Substitutions in a nanobody against a bacterial plasmid stabilization system protein

Target sequence: MITVIFHPWAEQELTDAINYYEQQKTGLGLEYLEAVEQVVNCLMYYPEIGAKVRGSIRRLVIPKFPYSLLYRVLEEEIRILAVAHHKRKPFYWSKRK

Starting nanobody, numbered sequentially: QVKLEESGGGLVQAGRSLRLSCAASEHFSRSFSIGWFRQAPGKERESVAVIYTLTGYTSYADSVKGRFTISRDNAKKTLYLQMNSLKPEDTAVYYCAARRGSDDDYASWGQGTQVTVSS

Folding the sequences together gives this model.
Amino acid sequence: MITVIFHPWAEQELTDAINYYEQQKTGLGLEYLEAVEQVVNCLMYYPEIGAKVRGSIRRLVIPKFPYSLLYRVLEEEIRILAVAHHKRKPFYWSKRK
Amino acid sequence: QVKLEESGGGLVQAGRSLRLSCAASEHFSRSFSIGWFRQAPGKERESVAVIYTLTGYTSYADSVKGRFTISRDNAKKTLYLQMNSLKPEDTAVYYCAARRGSDDDYASWGQGTQVTVSS
């Protein structure tokens, strides 16, 4: 089936967000991670569910948290380009490959 | 359901290292998360270390951070727990367990492997 790969900067954004939420409340970082994992699992079955927002890059919102996954659908692969907080500058991730 | 089999347990002196292995009957991508749990006599089973298979994120219990490392070899369908700087408090039966979906409980468990740390 389709493989999910995180861009290194997206991995860092995920880790930073998990750490941030865990510092706010014990266990909240894990809740955030599980929400992200649910979205990633959805993408494995429905790769084109997110709307295109710039070229081939698609966006899918993470439920209950102010973050979205920015991703590209490639042959046999979904590449997560960003784990983006909604208050970041629009399209700051647009040159990620 | 995935079948899991732990190995590598034994008696070890405090301060030494041990590596546990868990052989799986199917590729890890078919599980949402897979990890190591432990249960000491008279205590509840607790999470030790977990890999979330889709993101690659790992989490550790506070009591083992910096000493234990979870890793996997997807080709061999094998999960590892490298346990360094072992303490008597790490004495427990260690289990490998897998959770198929994000909404599921951990339902696939190995038989367990005993780790005994002597001073």

Every structure and effect described here comes from comparing computer-predicted interfaces, and none has been measured.

1. Q: What does Y52R do in the binder's CDR2? A: It is predicted to strengthen binding. Arginine keeps tyrosine's contacts with target L33 and E37 and adds a salt bridge to E37. That charge pairing probably outweighs the loss of binder T55's backbone hydrogen bond to E37. This variant becomes the best design so far.

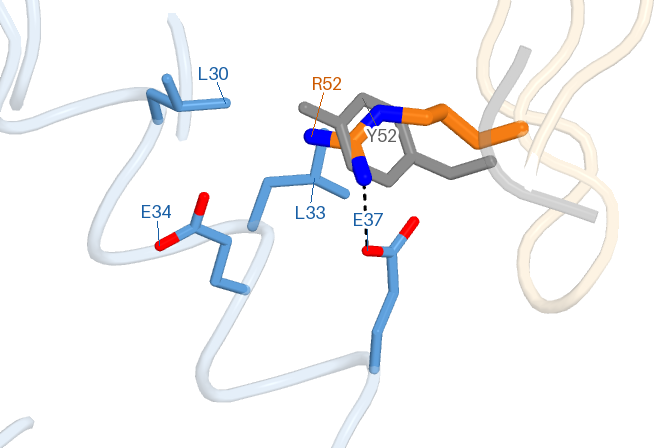
Y52R beside target L33 and E37, with the old side chain gray, the new one orange and target residues blue. In every panel, a dashed line is a polar contact in that particular model; some don't hold up in repeat predictions, and the text doesn't count them.

2. Q: How does R52N/L54W/Y57W, all in CDR2, compare? A: It is predicted to be damaging, and Y52R stays. No reliable binding pose emerges. Asparagine cannot form the salt bridge to target E37, and the tryptophans add bulk where the binder touched E37, I18 and L33, but their effects cannot be separated.

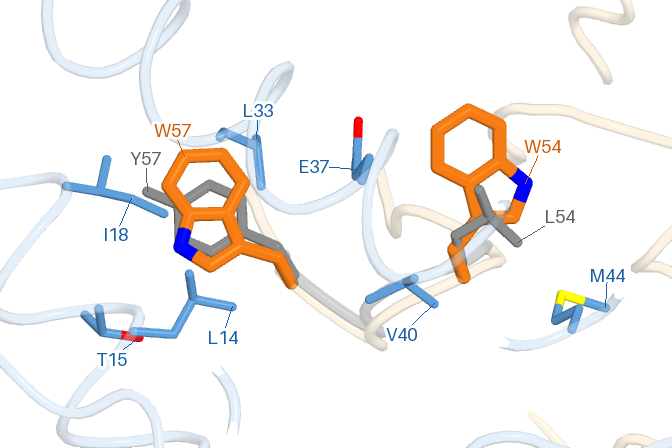
L54W and Y57W laid onto the earlier pose, near target I18, L33 and E37.

3. Q: What about I34L/R52Y/L54A, spanning CDR1 and CDR2? A: Predicted affinity is higher, and all three substitutions carry forward. The restored Y52 hydrogen-bonds to target E34, while A54 lies against V40 and N41. The backbones of binder T53 and A54 now hydrogen-bond to E37, and binder F32 gains contact with E34 and E37. Binder position 34 makes no lasting target contact either way. The loop may sit more snugly, though this variant cannot apportion the credit.

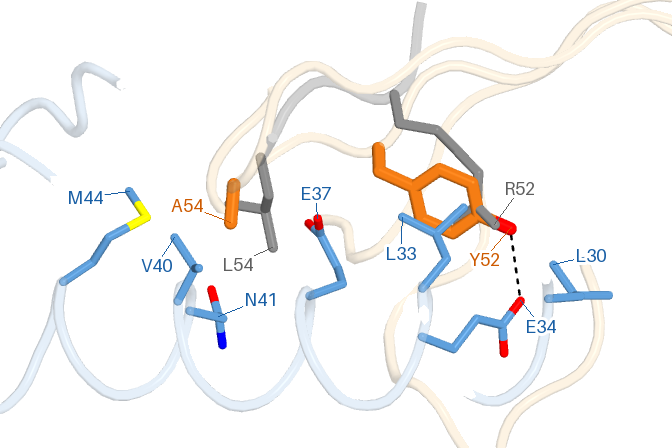
L54A and R52Y near target E34, E37, V40 and N41.

4. Q: Does S29L in CDR1 matter? A: It is predicted to be tolerated, with no real change, and is not kept. Serine only grazes target M1, M44 and Y45, and leucine finds no consistent partner. Extra hydrophobic surface seems to have little to bury against here.

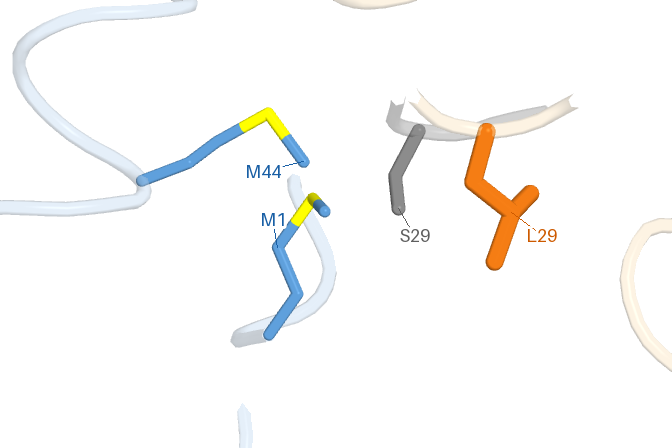
S29L near target M1 and M44.

5. Q: What follows from Y52W/T53S/R99I, in CDR2 and CDR3? A: The predicted effect is strongly negative, and variant 3 remains the best design so far. The complex cannot be modelled with confidence. Isoleucine cannot reproduce R99's salt bridge with target E34, and tryptophan lacks Y52's hydroxyl, so E34 may lose its polar partners. No single substitution can be blamed from this result.

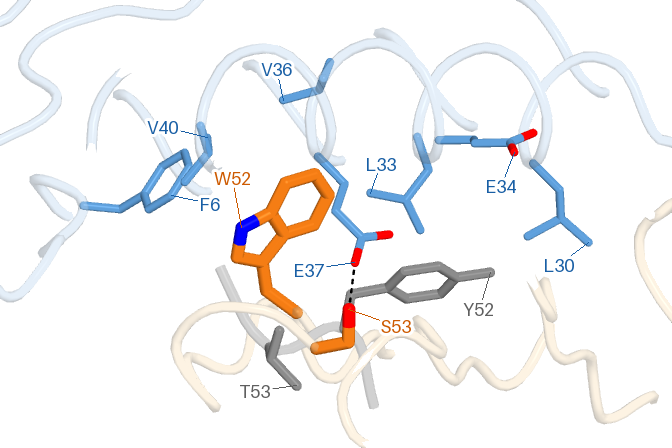
Y52W and T53S near target L33, E34 and E37.

6. Q: How does F32Y/Y52R/A54S fare across CDR1 and CDR2? A: It is predicted to weaken binding and is set aside. Y32 hydrogen-bonds to target E37 and R52 forms a salt bridge with it, but both positions lose E34. S54 only brushes the target, and the backbone hydrogen bonds from binder positions 53 to 55 to E37 disappear. The new side-chain bonds apparently cannot replace a well-seated loop.

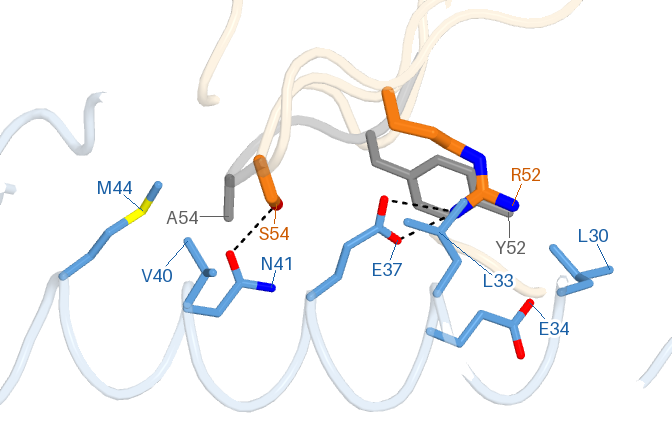
Y52R and A54S near target E34, E37, V40 and N41.

7. Q: What happens with T53H in CDR2? A: Predicted affinity is essentially unchanged, so threonine stays. Histidine keeps the hydrogen bond to target E37, which comes from the backbone and needs no particular side chain. Its added contact with M44 brings no evident benefit.

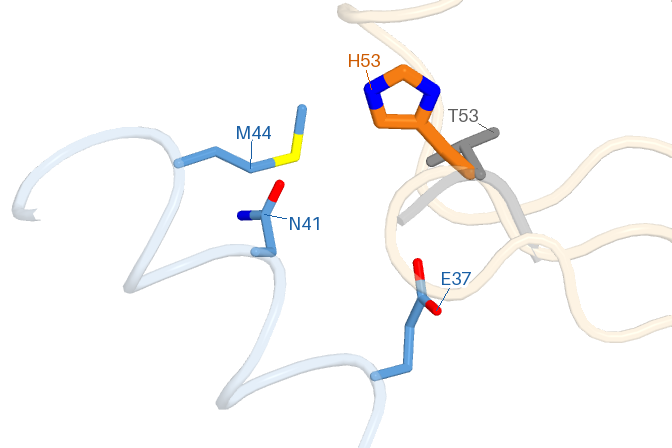
T53H near target E37, N41 and M44.

8. Q: And R99Y in CDR3? A: It is predicted to be severely damaging and is dropped. Arginine's salt bridge to target E34 is removed, and no credible pose remains. Tyrosine is long and polar but uncharged, which suggests that this glutamate needs a positive partner.

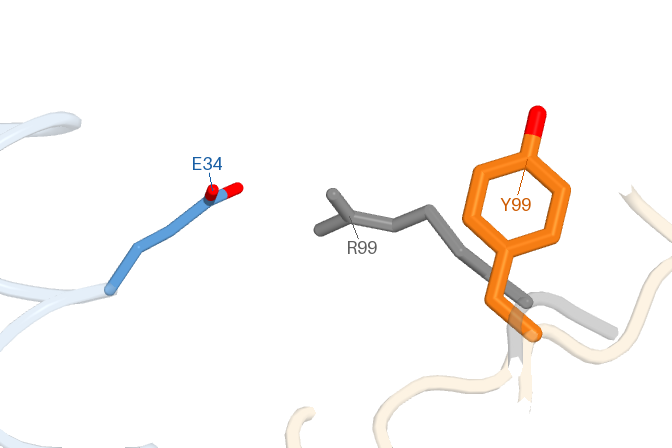
R99Y laid onto the earlier pose, beside target E34.

9. Q: What does F32Y do alone in CDR1? A: Predicted affinity is much lower, so phenylalanine stays. F32 rests against target E34, E37 and Q38, whereas tyrosine touches only E37. Binder Y52 also loses E34, and T53 loses its backbone bond to E37. The added hydroxyl may not fit without displacing the neighbouring loop.

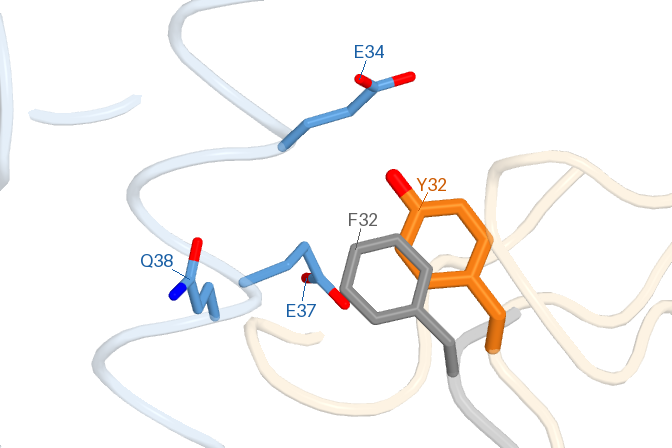
F32Y near target E34, E37 and Q38.

10. Q: What is the effect of Y57T in CDR2? A: It is predicted to weaken binding greatly and is not adopted. Tyrosine spans target I18 and L33, while the shorter threonine reaches only L33. Binder F32 also loses E34. The ring probably matters because it covers this hydrophobic patch on the target's helices.

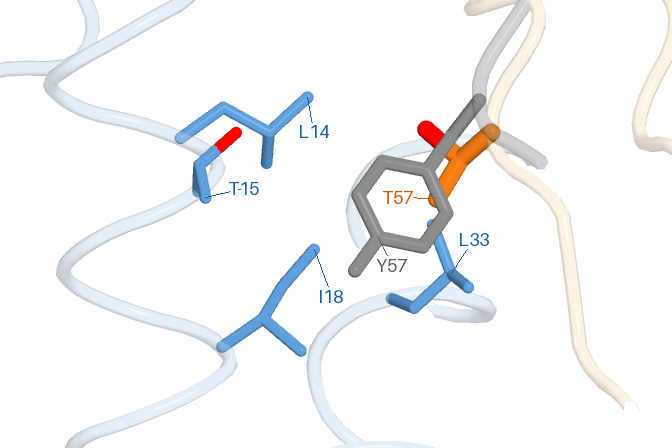
Y57T near target I18 and L33.

11. Q: Where does Y52R/A54S/T55E leave the binder? A: The predicted effect is sharply negative, and variant 3 stands. No trustworthy pose is found. T55 had nestled against target F6, V36 and V40 while hydrogen-bonding to E37. Glutamate would put a negative charge among nonpolar residues and beside another acid, a plausible problem, although two other CDR2 positions change with it.

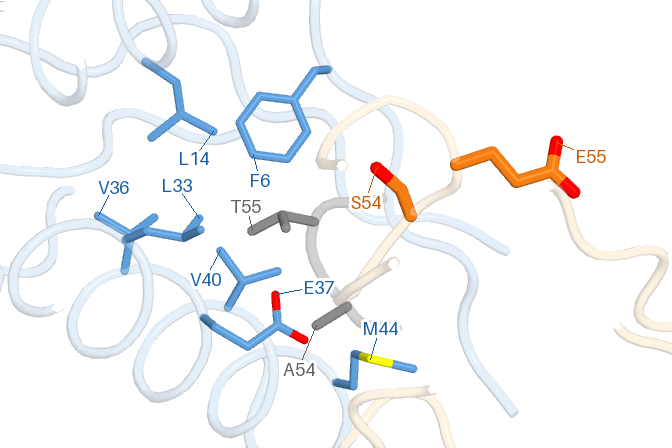
T55E and A54S laid onto the earlier pose, near target F6, V36, E37 and V40.

12. Q: What comes of S29R/F32S/Y52G in CDR1 and CDR2? A: Predicted affinity falls steeply, and the variant is discarded. Its placement on the target is uncertain. Serine and glycine remove the rings that covered target L33, E34, E37 and Q38, along with Y52's hydrogen bond. That loss is a likely cause, but the part played by S29R is unknown.

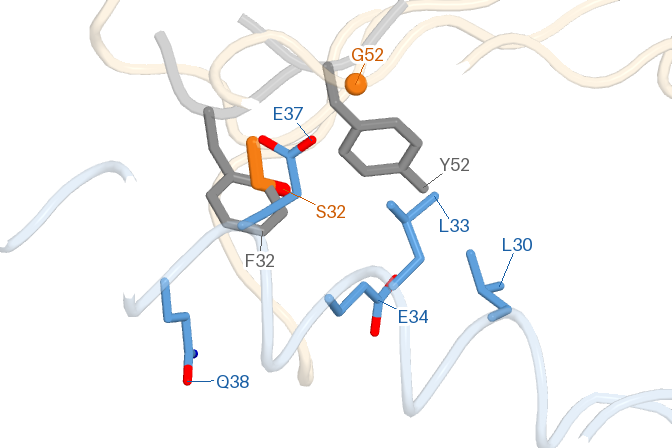
Y52G and F32S near target L33, E34, E37 and Q38.

13. Q: How does R99H in CDR3 perform? A: It is predicted to be highly damaging, so arginine stays. Histidine, shorter and mostly neutral, has no stable target contact. Binder S102 now touches target E34, but Y52 lets go of it and T53 loses its bond to E37. Together with R99Y, this suggests that the salt bridge helps hold the wider interface in place.

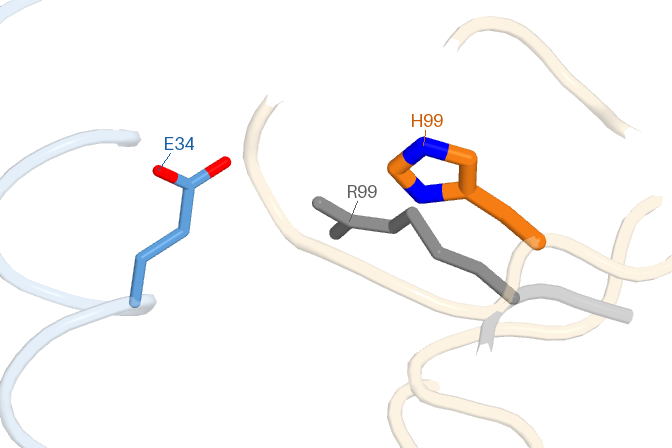
R99H near target E34.

14. Q: What does T53S do alone in CDR2? A: It is predicted to be advantageous and joins the best design so far. Serine makes the same backbone hydrogen bond to target E37 as threonine, so the contacts do not explain the gain. T53S also appeared in variant 5, which shows how a combination can hide a useful substitution.

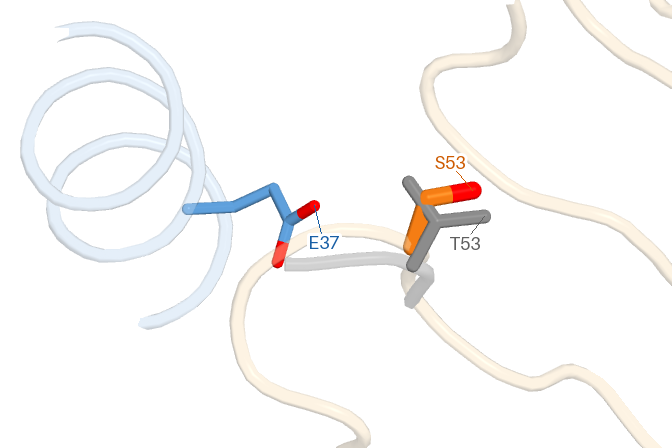
T53S beside target E37.

15. Q: What about S102P in CDR3? A: The predicted effect is negative, and serine is retained. Proline still touches target Q38 but loses the hydrogen bond to it. Having neither a hydroxyl nor a backbone NH, it is probably a poorer partner for the glutamine's amide.

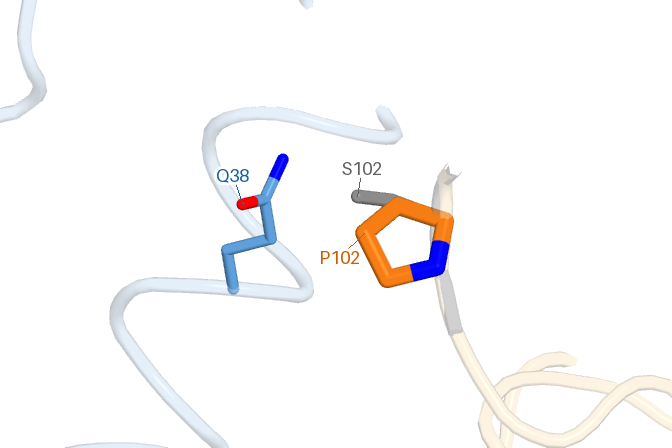
S102P beside target Q38.

16. Q: How does A54L in CDR2 compare? A: It is predicted to weaken binding substantially, so alanine stays. Leucine keeps the contacts with target E37, V40 and N41 and adds M44, while binder Y52 and T55 gain hydrophobic contacts. However, Y52 loses its hydrogen bond to E34, F32 loses Q38 and S29 loses M1. The larger side chain seems to shift the binder, which suggests that L54A contributed to variant 3's gain.

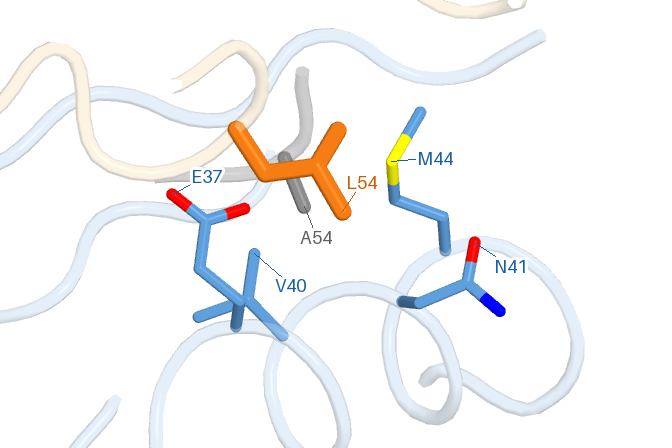
A54L near target E37, V40, N41 and M44.

The best design overall is variant 14, which differs from the start by I34L/T53S/L54A. Its predicted affinity is much higher than the starting nanobody's, and its modelled interface is moderately confident.

Final sequence: QVKLEESGGGLVQAGRSLRLSCAASEHFSRSFSLGWFRQAPGKERESVAVIYSATGYTSYADSVKGRFTISRDNAKKTLYLQMNSLKPEDTAVYYCAARRGSDDDYASWGQGTQVTVSS

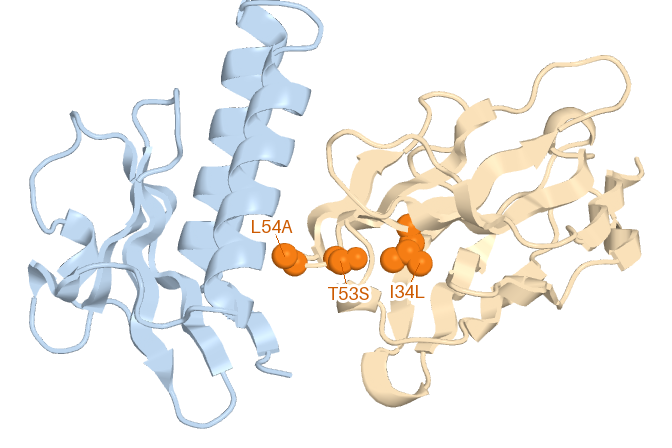
The final complex, with the target pale blue, the binder pale orange and the I34L/T53S/L54A side chains as orange spheres.

The predictions favor a binder that engages both target glutamates, E34 and E37, and covers the hydrophobic surface beside them. E34 pairs with the positive charge of binder R99 and hydrogen-bonds to Y52. E37 takes backbone hydrogen bonds from binder positions 53 to 55, where serine, alanine and threonine do best among the residues tried. Around this core, the models favor phenylalanine at binder position 32, tyrosine at 57 over target I18 and L33, and a hydrogen-bonding serine at 102 facing Q38.

The predictions argue against losing the charge at binder position 99, adding bulk at 54, adding a hydroxyl to F32, shrinking Y57 or placing proline at 102. An acid at 55 is also suspect, though it is never tested alone. Extra contacts appear to be worth little when they cost the polar bonds to target E34 and E37.